# Antibody mutations against the transcriptional regulator AlpA

The target was the phage transcriptional regulator AlpA from *Methylocella*. All structures and outcomes below were computed by a structural model rather than measured; they are plausible but unverified predictions. HC and LC denote the antibody heavy and light chains, each numbered sequentially from its first residue.

Target sequence: MSSPSAKTIAPLLDEVAVAALLGVSRACLRQWRVKGGGPEYVSVGRCVRYRESGVEAWLDARTRASTSQELRQ

Starting design: VH: EVQLQQSGPELVKPGASVKISCKASGYTSTLLFINWVKQSHGKNLEWIGLIITKFGTTRYNQKFKGKATLTVDKSSRTAYMELLSLTSEDSAVYYCARYDGGSSGFSVWGAGTTVTVSS VL: DIQMTQTTSSLSASLGDRVTISCRASQDVEDYLHWYQQKPDGTVNLLIFYASNLSSGVPSRFSGSGSGTDYSLTISNLEQEDIATYFCQQSADLPPTFGGGTKLEIK

Backbone model:
Amino acid sequence: MSSPSAKTIAPLLDEVAVAALLGVSRACLRQWRVKGGGPEYVSVGRCVRYRESGVEAWLDARTRASTSQELRQ
Amino acid sequence: EVQLQQSGPELVKPGASVKISCKASGYTSTLLFINWVKQSHGKNLEWIGLIITKFGTTRYNQKFKGKATLTVDKSSRTAYMELLSLTSEDSAVYYCARYDGGSSGFSVWGAGTTVTVSS
Amino acid sequence: DIQMTQTTSSLSASLGDRVTISCRASQDVEDYLHWYQQKPDGTVNLLIFYASNLSSGVPSRFSGSGSGTDYSLTISNLEQEDIATYFCQQSADLPPTFGGGTKLEIK
Repeated sequence: MSSPSAKTIAPLLDEVAVAALLGVSRACLRQWRVKGGGPEYVSVGRCVRYRESGVEAWLDARTRASTSQELRQ
Repeated sequence: EVQLQQSGPELVKPGASVKISCKASGYTSTLLFINWVKQSHGKNLEWIGLIITKFGTTRYNQKFKGKATLTVDKSSRTAYMELLSLTSEDSAVYYCARYDGGSSGFSVWGAGTTVTVSS
Repeated sequence: DIQMTQTTSSLSASLGDRVTISCRASQDVEDYLHWYQQKPDGTVNLLIFYASNLSSGVPSRFSGSGSGTDYSLTISNLEQEDIATYFCQQSADLPPTFGGGTKLEIK
């Protein structure tokens, strides 16, 4: 499985990259895909891929939840 | 033409610290996964850890926690590894390597930095 | 940690030969298995990623195969430039781990 070209669009991240970025196991990512609560993903055949922007948005949402008492939004 | 340029060889005394660098060039993305790998006597390769340049996020092999510290200067796209409390067991060649996030292989490697700890 | 084993530590072959280098993982690595070439001067290149995909610029005489716990790198029609040490590496689980390497010499 090869990555798509990244010339004009950021490449999709595999499970390994996302696990490293978030500091979780690939098993944790799989469990989130089953139960919900993790970053948005796309299925490309049997492969799961994540957009960098989707992971960032998910992380931003969780960061705001952990500090939300400062802003009450 | 992606490249990783590593700092030159280091000869240091036991107990000292050393900081080596890995500068990324030829990239258009700010999201780089810079990995560090130790090679002892041209044999065993051991993963030390990684740093994600956009966020400064680090992940360490448990074996190297307390020995290695990874940092990044985002503006110069330069990653650093500091090795603390050096002993002869730290004498090795240290590589930085880029992992592109989509292939899970280390697609680009630096030339290596030799660290020699001599009493 | 996932242990990676390359049982052959050194290998001697002739120009034009076909050689196969084996790599075994202590558990299923789900094709998150990569092959690297380290030249005598220390230069490291990615040859094969994700078990069987040829990295950009790598000659087609290199190929990867296998699944689960058992993987192989095959080099057809050996050339002088293939003198190197070959390492397998898994990235299925942290920490990523490497095999002990197989040193290839041309006799």

## HC p.Arg59Ser

The first step changed HC Arg59, in CDR-H2, whose side chain hydrogen-bonded to the backbone of target Ala20. The mutation was predicted to make the antibody bind worse than the starting design, which remained the incumbent. Ser59 kept no lasting contact with the target, and HC Phe33 also lost its packing against target Ala17. Serine is polar but much shorter than arginine, so it probably could not replace the lost contact.

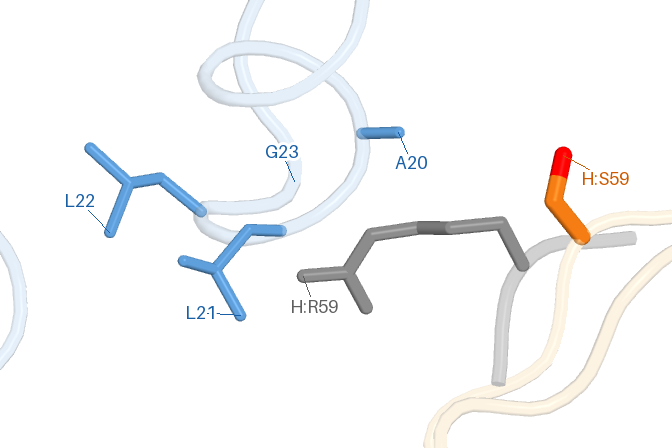
HC p.Arg59Ser beside target Ala20, Leu21, Leu22 and Gly23, with the old side chain in gray, the new one in orange and the target residues in blue. These views use one predicted model apiece and draw its polar contacts as dashes; the text counts only contacts that most of the models share.

## HC p.Leu31Met, HC p.Tyr99Ser and HC p.Asp100Gly

Three heavy-chain mutations were combined. Leu31, in CDR-H1, packed on target Glu52. Tyr99, in CDR-H3, hydrogen-bonded to target Asp14 and to the backbone of Ala17, and lay against Val16 and Ala17. Its neighbor Asp100 only grazed target Pro11. Predicted affinity was essentially unchanged, and the incumbent stayed in place. Met31 reached both Leu21 and Glu52 and added a backbone hydrogen bond to Glu52, whereas Ser99 lost all of tyrosine's lasting contacts. Gains at position 31 may have offset losses at 99, but the combination cannot show this.

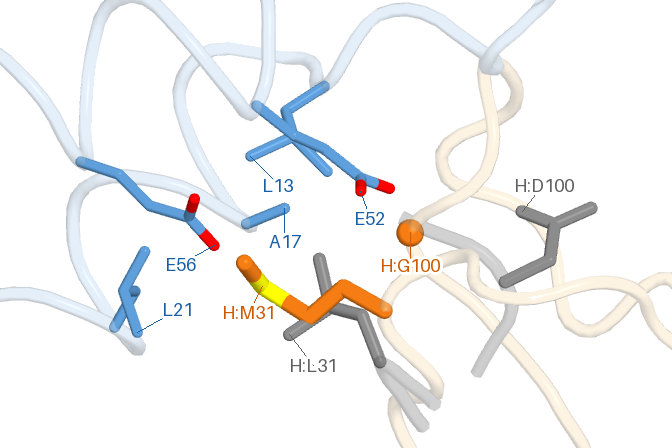
HC p.Leu31Met and HC p.Asp100Gly near target Leu13, Ala17, Leu21, Glu52 and Glu56.

## HC p.Ser103Gly, HC p.Ser104Asp and LC p.Tyr32Lys

This step altered two CDR-H3 residues and one in CDR-L1. HC Ser103 was at the edge of target Asp14, HC Ser104 hydrogen-bonded to the same aspartate, and LC Tyr32 packed on target Val16 and Arg26. The triple mutant was expected to have reduced affinity, and the incumbent was retained. None of the three new residues was placed reliably by the model. Charge offers a likely reason: Asp104 would face the acidic Asp14, and Lys32 the basic Arg26. The separate contributions remain unknown.

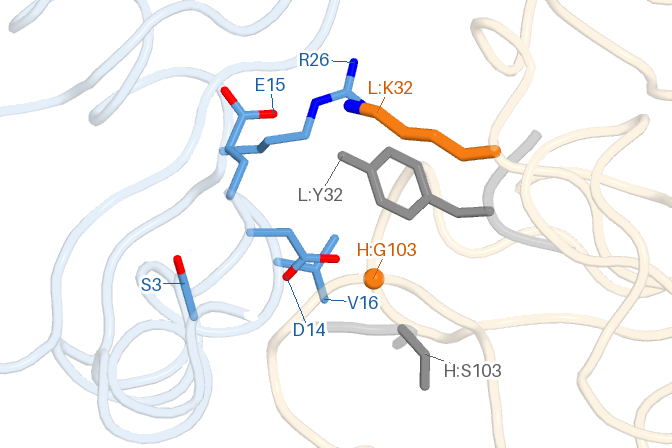
LC p.Tyr32Lys and HC p.Ser103Gly, shown with target Ser3, Asp14, Glu15, Val16 and Arg26.

## LC p.Tyr50Asp

LC Tyr50, in CDR-L2, had no lasting contact with the target in the incumbent. Replacing it with aspartate left predicted binding about level, so the mutation was not carried forward. Asp50 made no lasting contact either. With nothing evident to lose or gain at the interface, a neutral result was unsurprising.

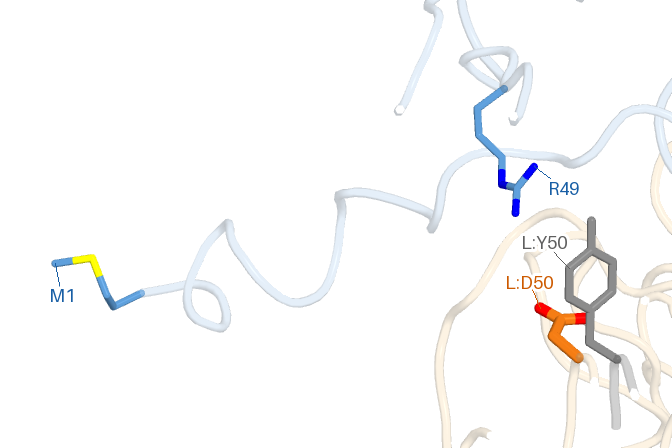
LC p.Tyr50Asp with the nearby target residues Met1 and Arg49.

## HC p.Phe33Leu

HC Phe33, in CDR-H1, packed on target Ala17. Its replacement by leucine scored below the incumbent, which was kept. The model gave no dependable position for Leu33. Leucine is also hydrophobic, but it is smaller and lacks an aromatic ring, so the loss probably reflects a need for aromatic bulk here.

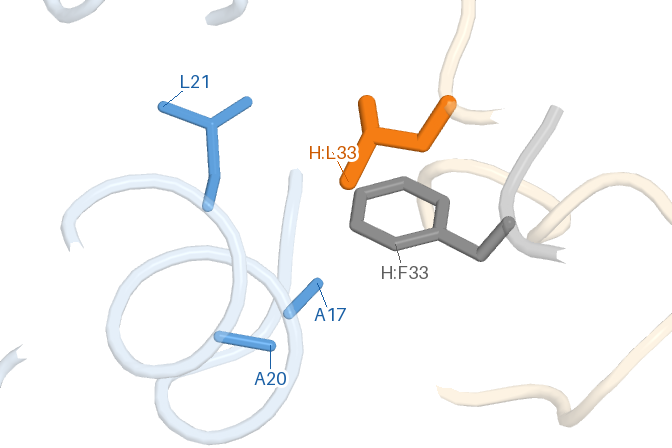
HC p.Phe33Leu against target Ala17, Ala20 and Leu21.

## HC p.Leu31Asn, LC p.Tyr32Phe and LC p.Ser91Thr

Here HC Leu31 still packed on target Glu52, LC Tyr32 on Val16 and Arg26, and LC Ser91, in CDR-L3, touched Val16 only marginally. Together the three mutations produced no appreciable change in predicted affinity, and the incumbent was not replaced. Asn31 kept the packing on Glu52 and added a hydrogen bond to it. Phe32 stayed against Val16 but no longer packed on Arg26, while Thr91 remained a marginal neighbor of Val16. HC Tyr99 newly packed on Asp14. The small gains and losses may have balanced.

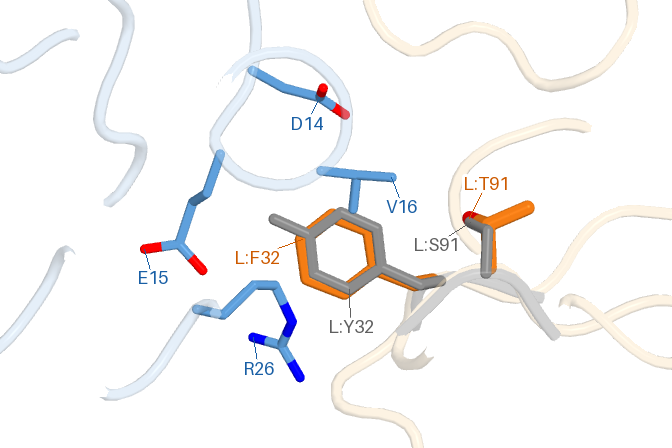
LC p.Tyr32Phe and LC p.Ser91Thr around target Asp14, Glu15, Val16 and Arg26.

## HC p.Phe33Tyr and HC p.Gly102Ser

This step returned to HC Phe33, packed on target Ala17, and paired it with HC Gly102, a CDR-H3 residue that skimmed Leu12, Asp14 and Arg49. The double mutant was predicted to bind better and became the new incumbent. Tyr33 preserved the packing on Ala17 and added a side-chain hydrogen bond to that residue's backbone. Ser102 made only slight contact with Pro11, Leu12 and Arg49, while HC Leu31 gained packing on Leu13. Tyrosine's combination of an aromatic ring and a polar hydroxyl plausibly helped, although the two mutations were not separated.

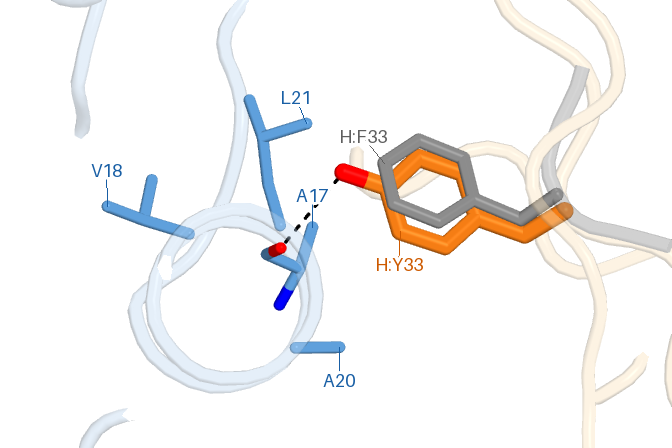
HC p.Phe33Tyr with target Ala17, Val18, Ala20 and Leu21.

## HC p.Leu50Gly and HC p.Arg59Leu

Both mutations fell in CDR-H2 of the new incumbent. Leu50 barely met target Ala20, and Arg59 hydrogen-bonded to that residue's backbone. The pair was predicted to bind far more weakly, leaving the incumbent unchanged. Neither Gly50 nor Leu59 had a trustworthy position. Leucine's nonpolar side chain cannot form the hydrogen bond made by Arg59, a likely contributor, but the share due to Gly50 is unknown.

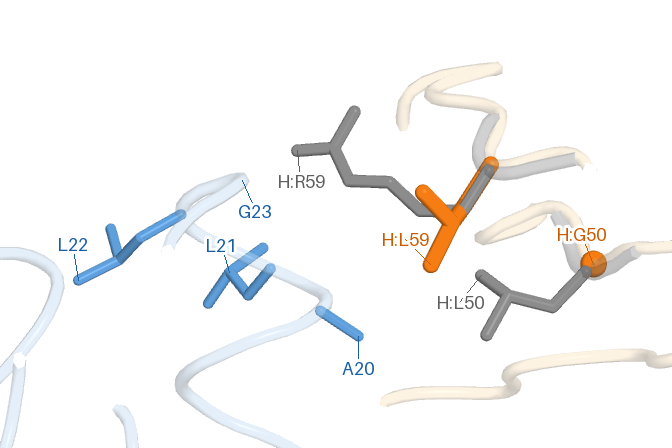
HC p.Arg59Leu and HC p.Leu50Gly laid onto the earlier design's pose, near target Ala20, Leu21, Leu22 and Gly23.

## HC p.Thr57Ile

HC Thr57, also in CDR-H2, lay at the margin of target Ala20 and Leu21. Isoleucine in its place scored neither clearly above nor clearly below the incumbent, which was retained. Ile57 had the same marginal contacts. The added hydrophobic bulk apparently found little further target surface to cover.

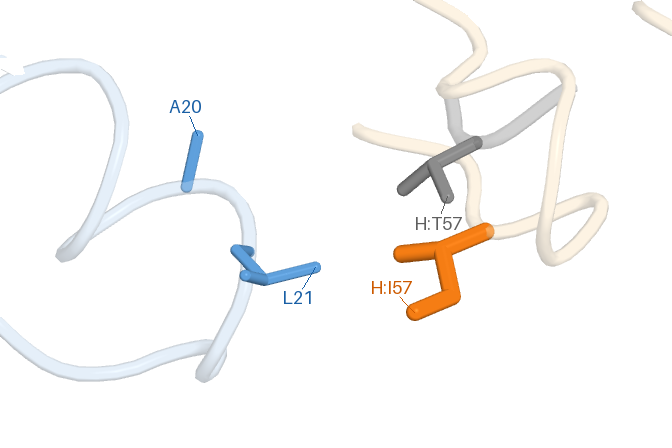
HC p.Thr57Ile facing target Ala20 and Leu21.

## HC p.Leu31Lys, HC p.Tyr99Lys and LC p.Tyr32Phe

In the incumbent, HC Leu31 packed on target Leu13 and Glu52. HC Tyr99 hydrogen-bonded to Asp14 and packed on Val16 and Ala17, while LC Tyr32 hydrogen-bonded to Glu15 and packed on Val16 and Arg26. The triple mutant was expected to suffer a large loss of affinity and was set aside. All three replacements lacked a reliable placement. Placing charged lysines beside hydrophobic Leu13, Val16 and Ala17 is a plausible cause, even though acidic residues lie nearby; the effects were not isolated.

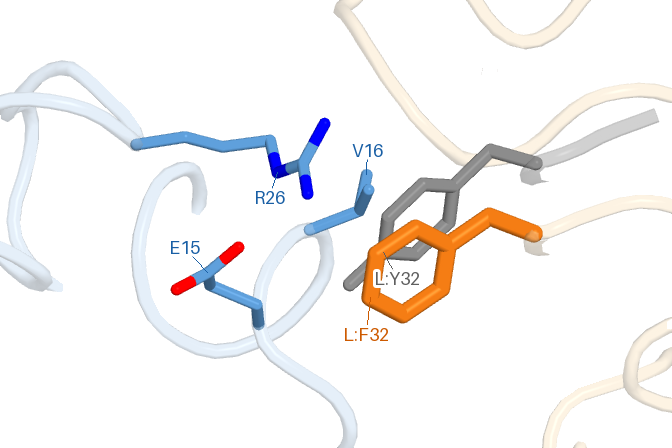
LC p.Tyr32Phe near target Glu15, Val16 and Arg26.

## HC p.Phe55Leu, HC p.Arg59Tyr and HC p.Gly101Asn

HC Phe55 packed on target Leu21, and Arg59 again hydrogen-bonded to the backbone of Ala20. In CDR-H3, Gly101 shared a backbone-to-backbone hydrogen bond with Asp14. Combined, the mutations were predicted to bind much worse, and the incumbent stood. No new residue was confidently positioned, so the contacts do not reveal which change did the damage. The loss of arginine at position 59 is one candidate.

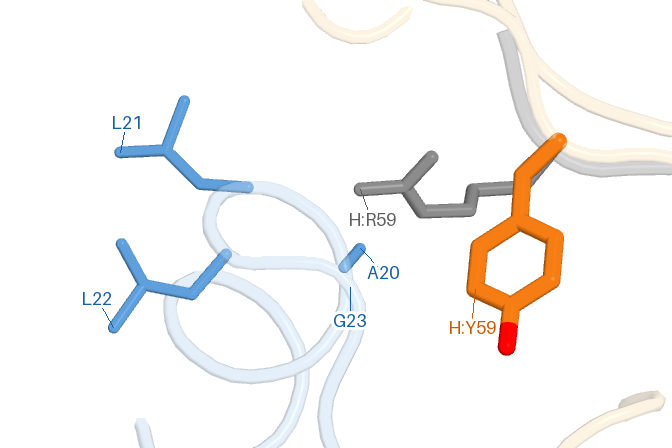
HC p.Arg59Tyr laid onto the earlier design's pose, with target Ala20, Leu21, Leu22 and Gly23.

## LC p.Tyr50Leu

In the current incumbent, LC Tyr50 did reach the target, hydrogen-bonding to Asp14 and packing on Asp14 and Arg49. Its mutation to leucine nevertheless left predicted affinity practically the same, and tyrosine was kept. Leu50 retained only a slight contact with Arg49. The Tyr50 contacts therefore seem to have contributed little to the predicted ranking.

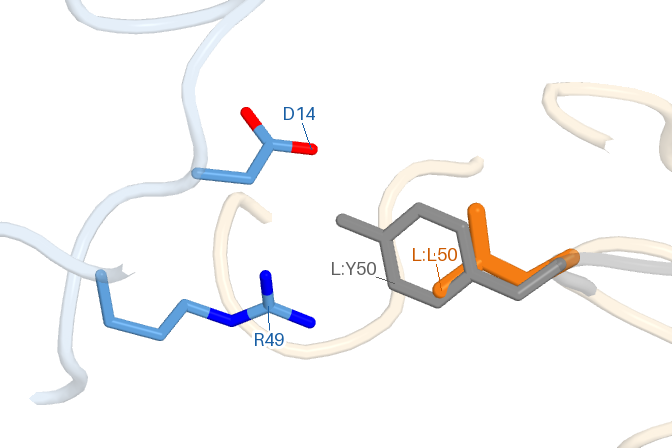
LC p.Tyr50Leu beside target Asp14 and Arg49.

## HC p.Phe55Tyr, HC p.Tyr99Met and LC p.Tyr32Phe

HC Phe55 packed on target Leu21. HC Tyr99 hydrogen-bonded to Asp14 and packed on Val16 and Ala17; LC Tyr32 hydrogen-bonded to Glu15 and packed on Val16 and Arg26. This combination was predicted to bind more tightly and replaced the incumbent. Tyr55 kept the Leu21 contact and gained a hydrogen bond to Glu56. Met99 packed on Ala17, and Phe32 on Val16 and Arg26, though both gave up hydrogen bonds. HC Ser104 added a backbone hydrogen bond to Asp14 and packing on Val16. Tyr55's added polar group may have helped beside acidic Glu56, but no single mutation can be credited.

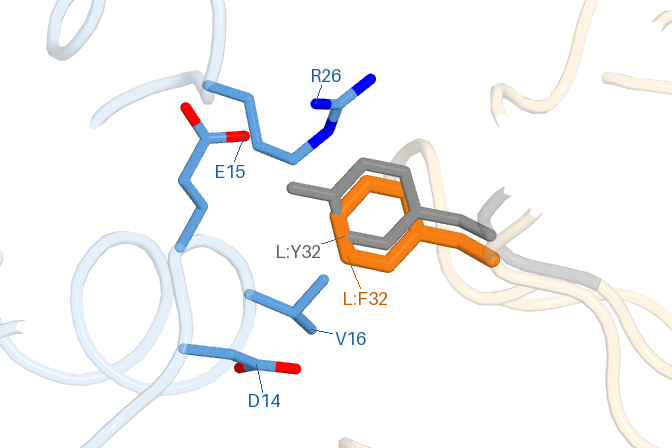
LC p.Tyr32Phe with target Asp14, Glu15, Val16 and Arg26.

## HC p.Leu31Ile and HC p.Ser102Pro

HC Leu31 packed on target Leu13 and Glu52, while HC Ser102 made slight contact with Leu12, Leu13, Asp14 and Arg49. The double mutant scored far below the incumbent, which was retained. Neither Ile31 nor Pro102 was placed with confidence. Isoleucine closely resembles leucine in size and polarity, so proline is the likelier source of trouble, but this was not tested separately.

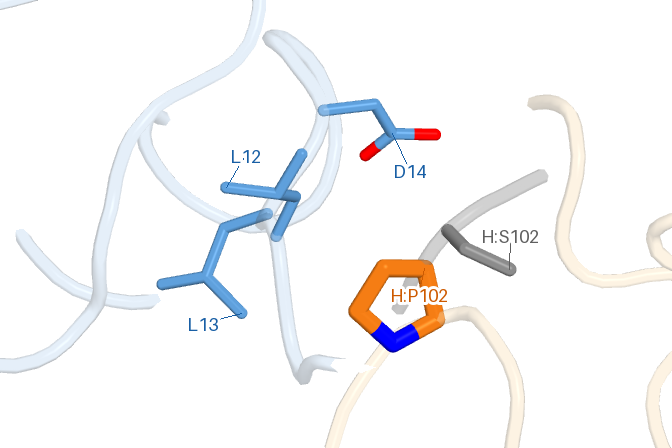
HC p.Ser102Pro near target Leu12, Leu13 and Asp14.

## HC p.Tyr33Ala and HC p.Arg59Met

HC Tyr33 packed on target Ala17 and hydrogen-bonded to its backbone, and Arg59 made its usual hydrogen bond to the backbone of Ala20. Changing both was predicted to weaken binding severely, so neither mutation was adopted. The model could not settle Ala33 or Met59. Alanine removes the aromatic ring and hydroxyl, and methionine lacks arginine's polar group; either loss, or both, could explain the result.

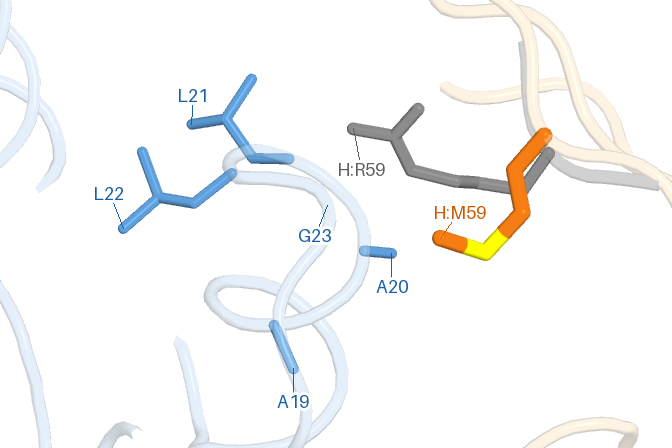
HC p.Arg59Met laid onto the earlier design's pose, with target Ala19, Ala20, Leu21, Leu22 and Gly23.

## HC p.Gly101Ile

HC Gly101 had no side chain to offer but shared a backbone-to-backbone hydrogen bond with target Asp14. Isoleucine alone was expected to enhance affinity, and the mutant became the incumbent. Ile101 kept that hydrogen bond and packed on Pro11, Leu13 and Ala17. HC Ser102 gained a side-chain hydrogen bond to the backbone of Leu12, while HC Leu31 lost its packing on Leu13. The added hydrophobic surface probably accounts for much of the gain.

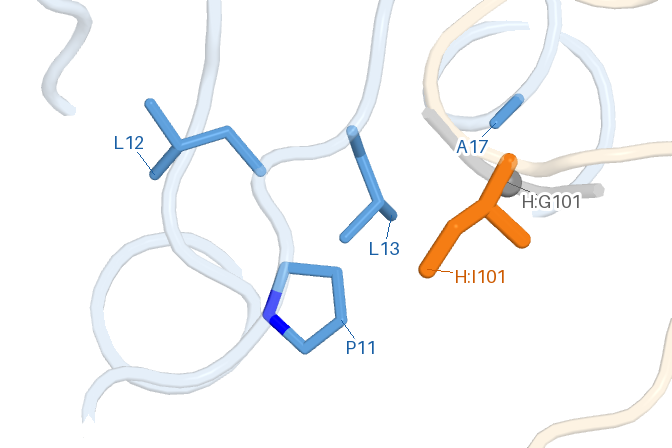
HC p.Gly101Ile among target Pro11, Leu12, Leu13 and Ala17.

## The final design

The last incumbent was the best design overall, predicted to bind far better than the starting antibody. It carried HC p.Phe33Tyr, p.Phe55Tyr, p.Tyr99Met, p.Gly101Ile and p.Gly102Ser, with LC p.Tyr32Phe. Confidence in its modelled interface was only moderate.

Final design: VH: EVQLQQSGPELVKPGASVKISCKASGYTSTLLYINWVKQSHGKNLEWIGLIITKYGTTRYNQKFKGKATLTVDKSSRTAYMELLSLTSEDSAVYYCARMDISSSGFSVWGAGTTVTVSS VL: DIQMTQTTSSLSASLGDRVTISCRASQDVEDFLHWYQQKPDGTVNLLIFYASNLSSGVPSRFSGSGSGTDYSLTISNLEQEDIATYFCQQSADLPPTFGGGTKLEIK

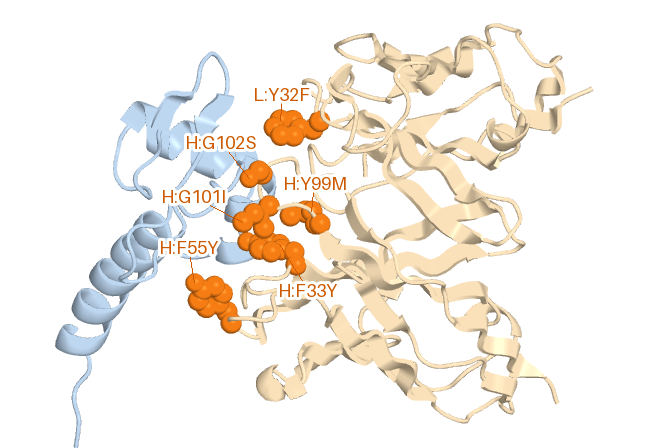
The whole final complex, with the target in pale blue, the binder in pale orange and the side chains that differ from the start as orange spheres.

## What this target wants from a binder

The predictions favored an aromatic residue at HC33, lying against target Ala17. Leucine alone was worse there, and tyrosine appeared in an improved pair. They also favored arginine at HC59, near Ala20: serine alone was worse, and leucine, tyrosine and methionine all occurred in much weaker combinations.

At HC101, the clearest gain came from isoleucine, which covered Pro11, Leu13 and Ala17. HC99 was less clear-cut: methionine belonged to an improved set and serine to a neutral one, but lysine to a far weaker one. Tyrosine at HC55, near Leu21 and the acidic Glu52 and Glu56, was also supported only in combination. So was phenylalanine at LC32, against Val16 and Arg26, since its outcome varied with its partners.

In the final model, HC Lys54 formed salt bridges with Glu52 and Glu56, and LC Glu30 with Arg26 and Arg30. These opposite charges suit the target, but neither position was varied, so their importance is inferred from contacts alone.

The predictions advised against losing HC Arg59 or the aromatic ring at HC33. More tentatively, they warned against lysines at HC31 and HC99, proline at HC102, and the set joining aspartate at HC104 with lysine at LC32. LC50 and HC57 tolerated the changes tried, which makes them less promising places to seek affinity.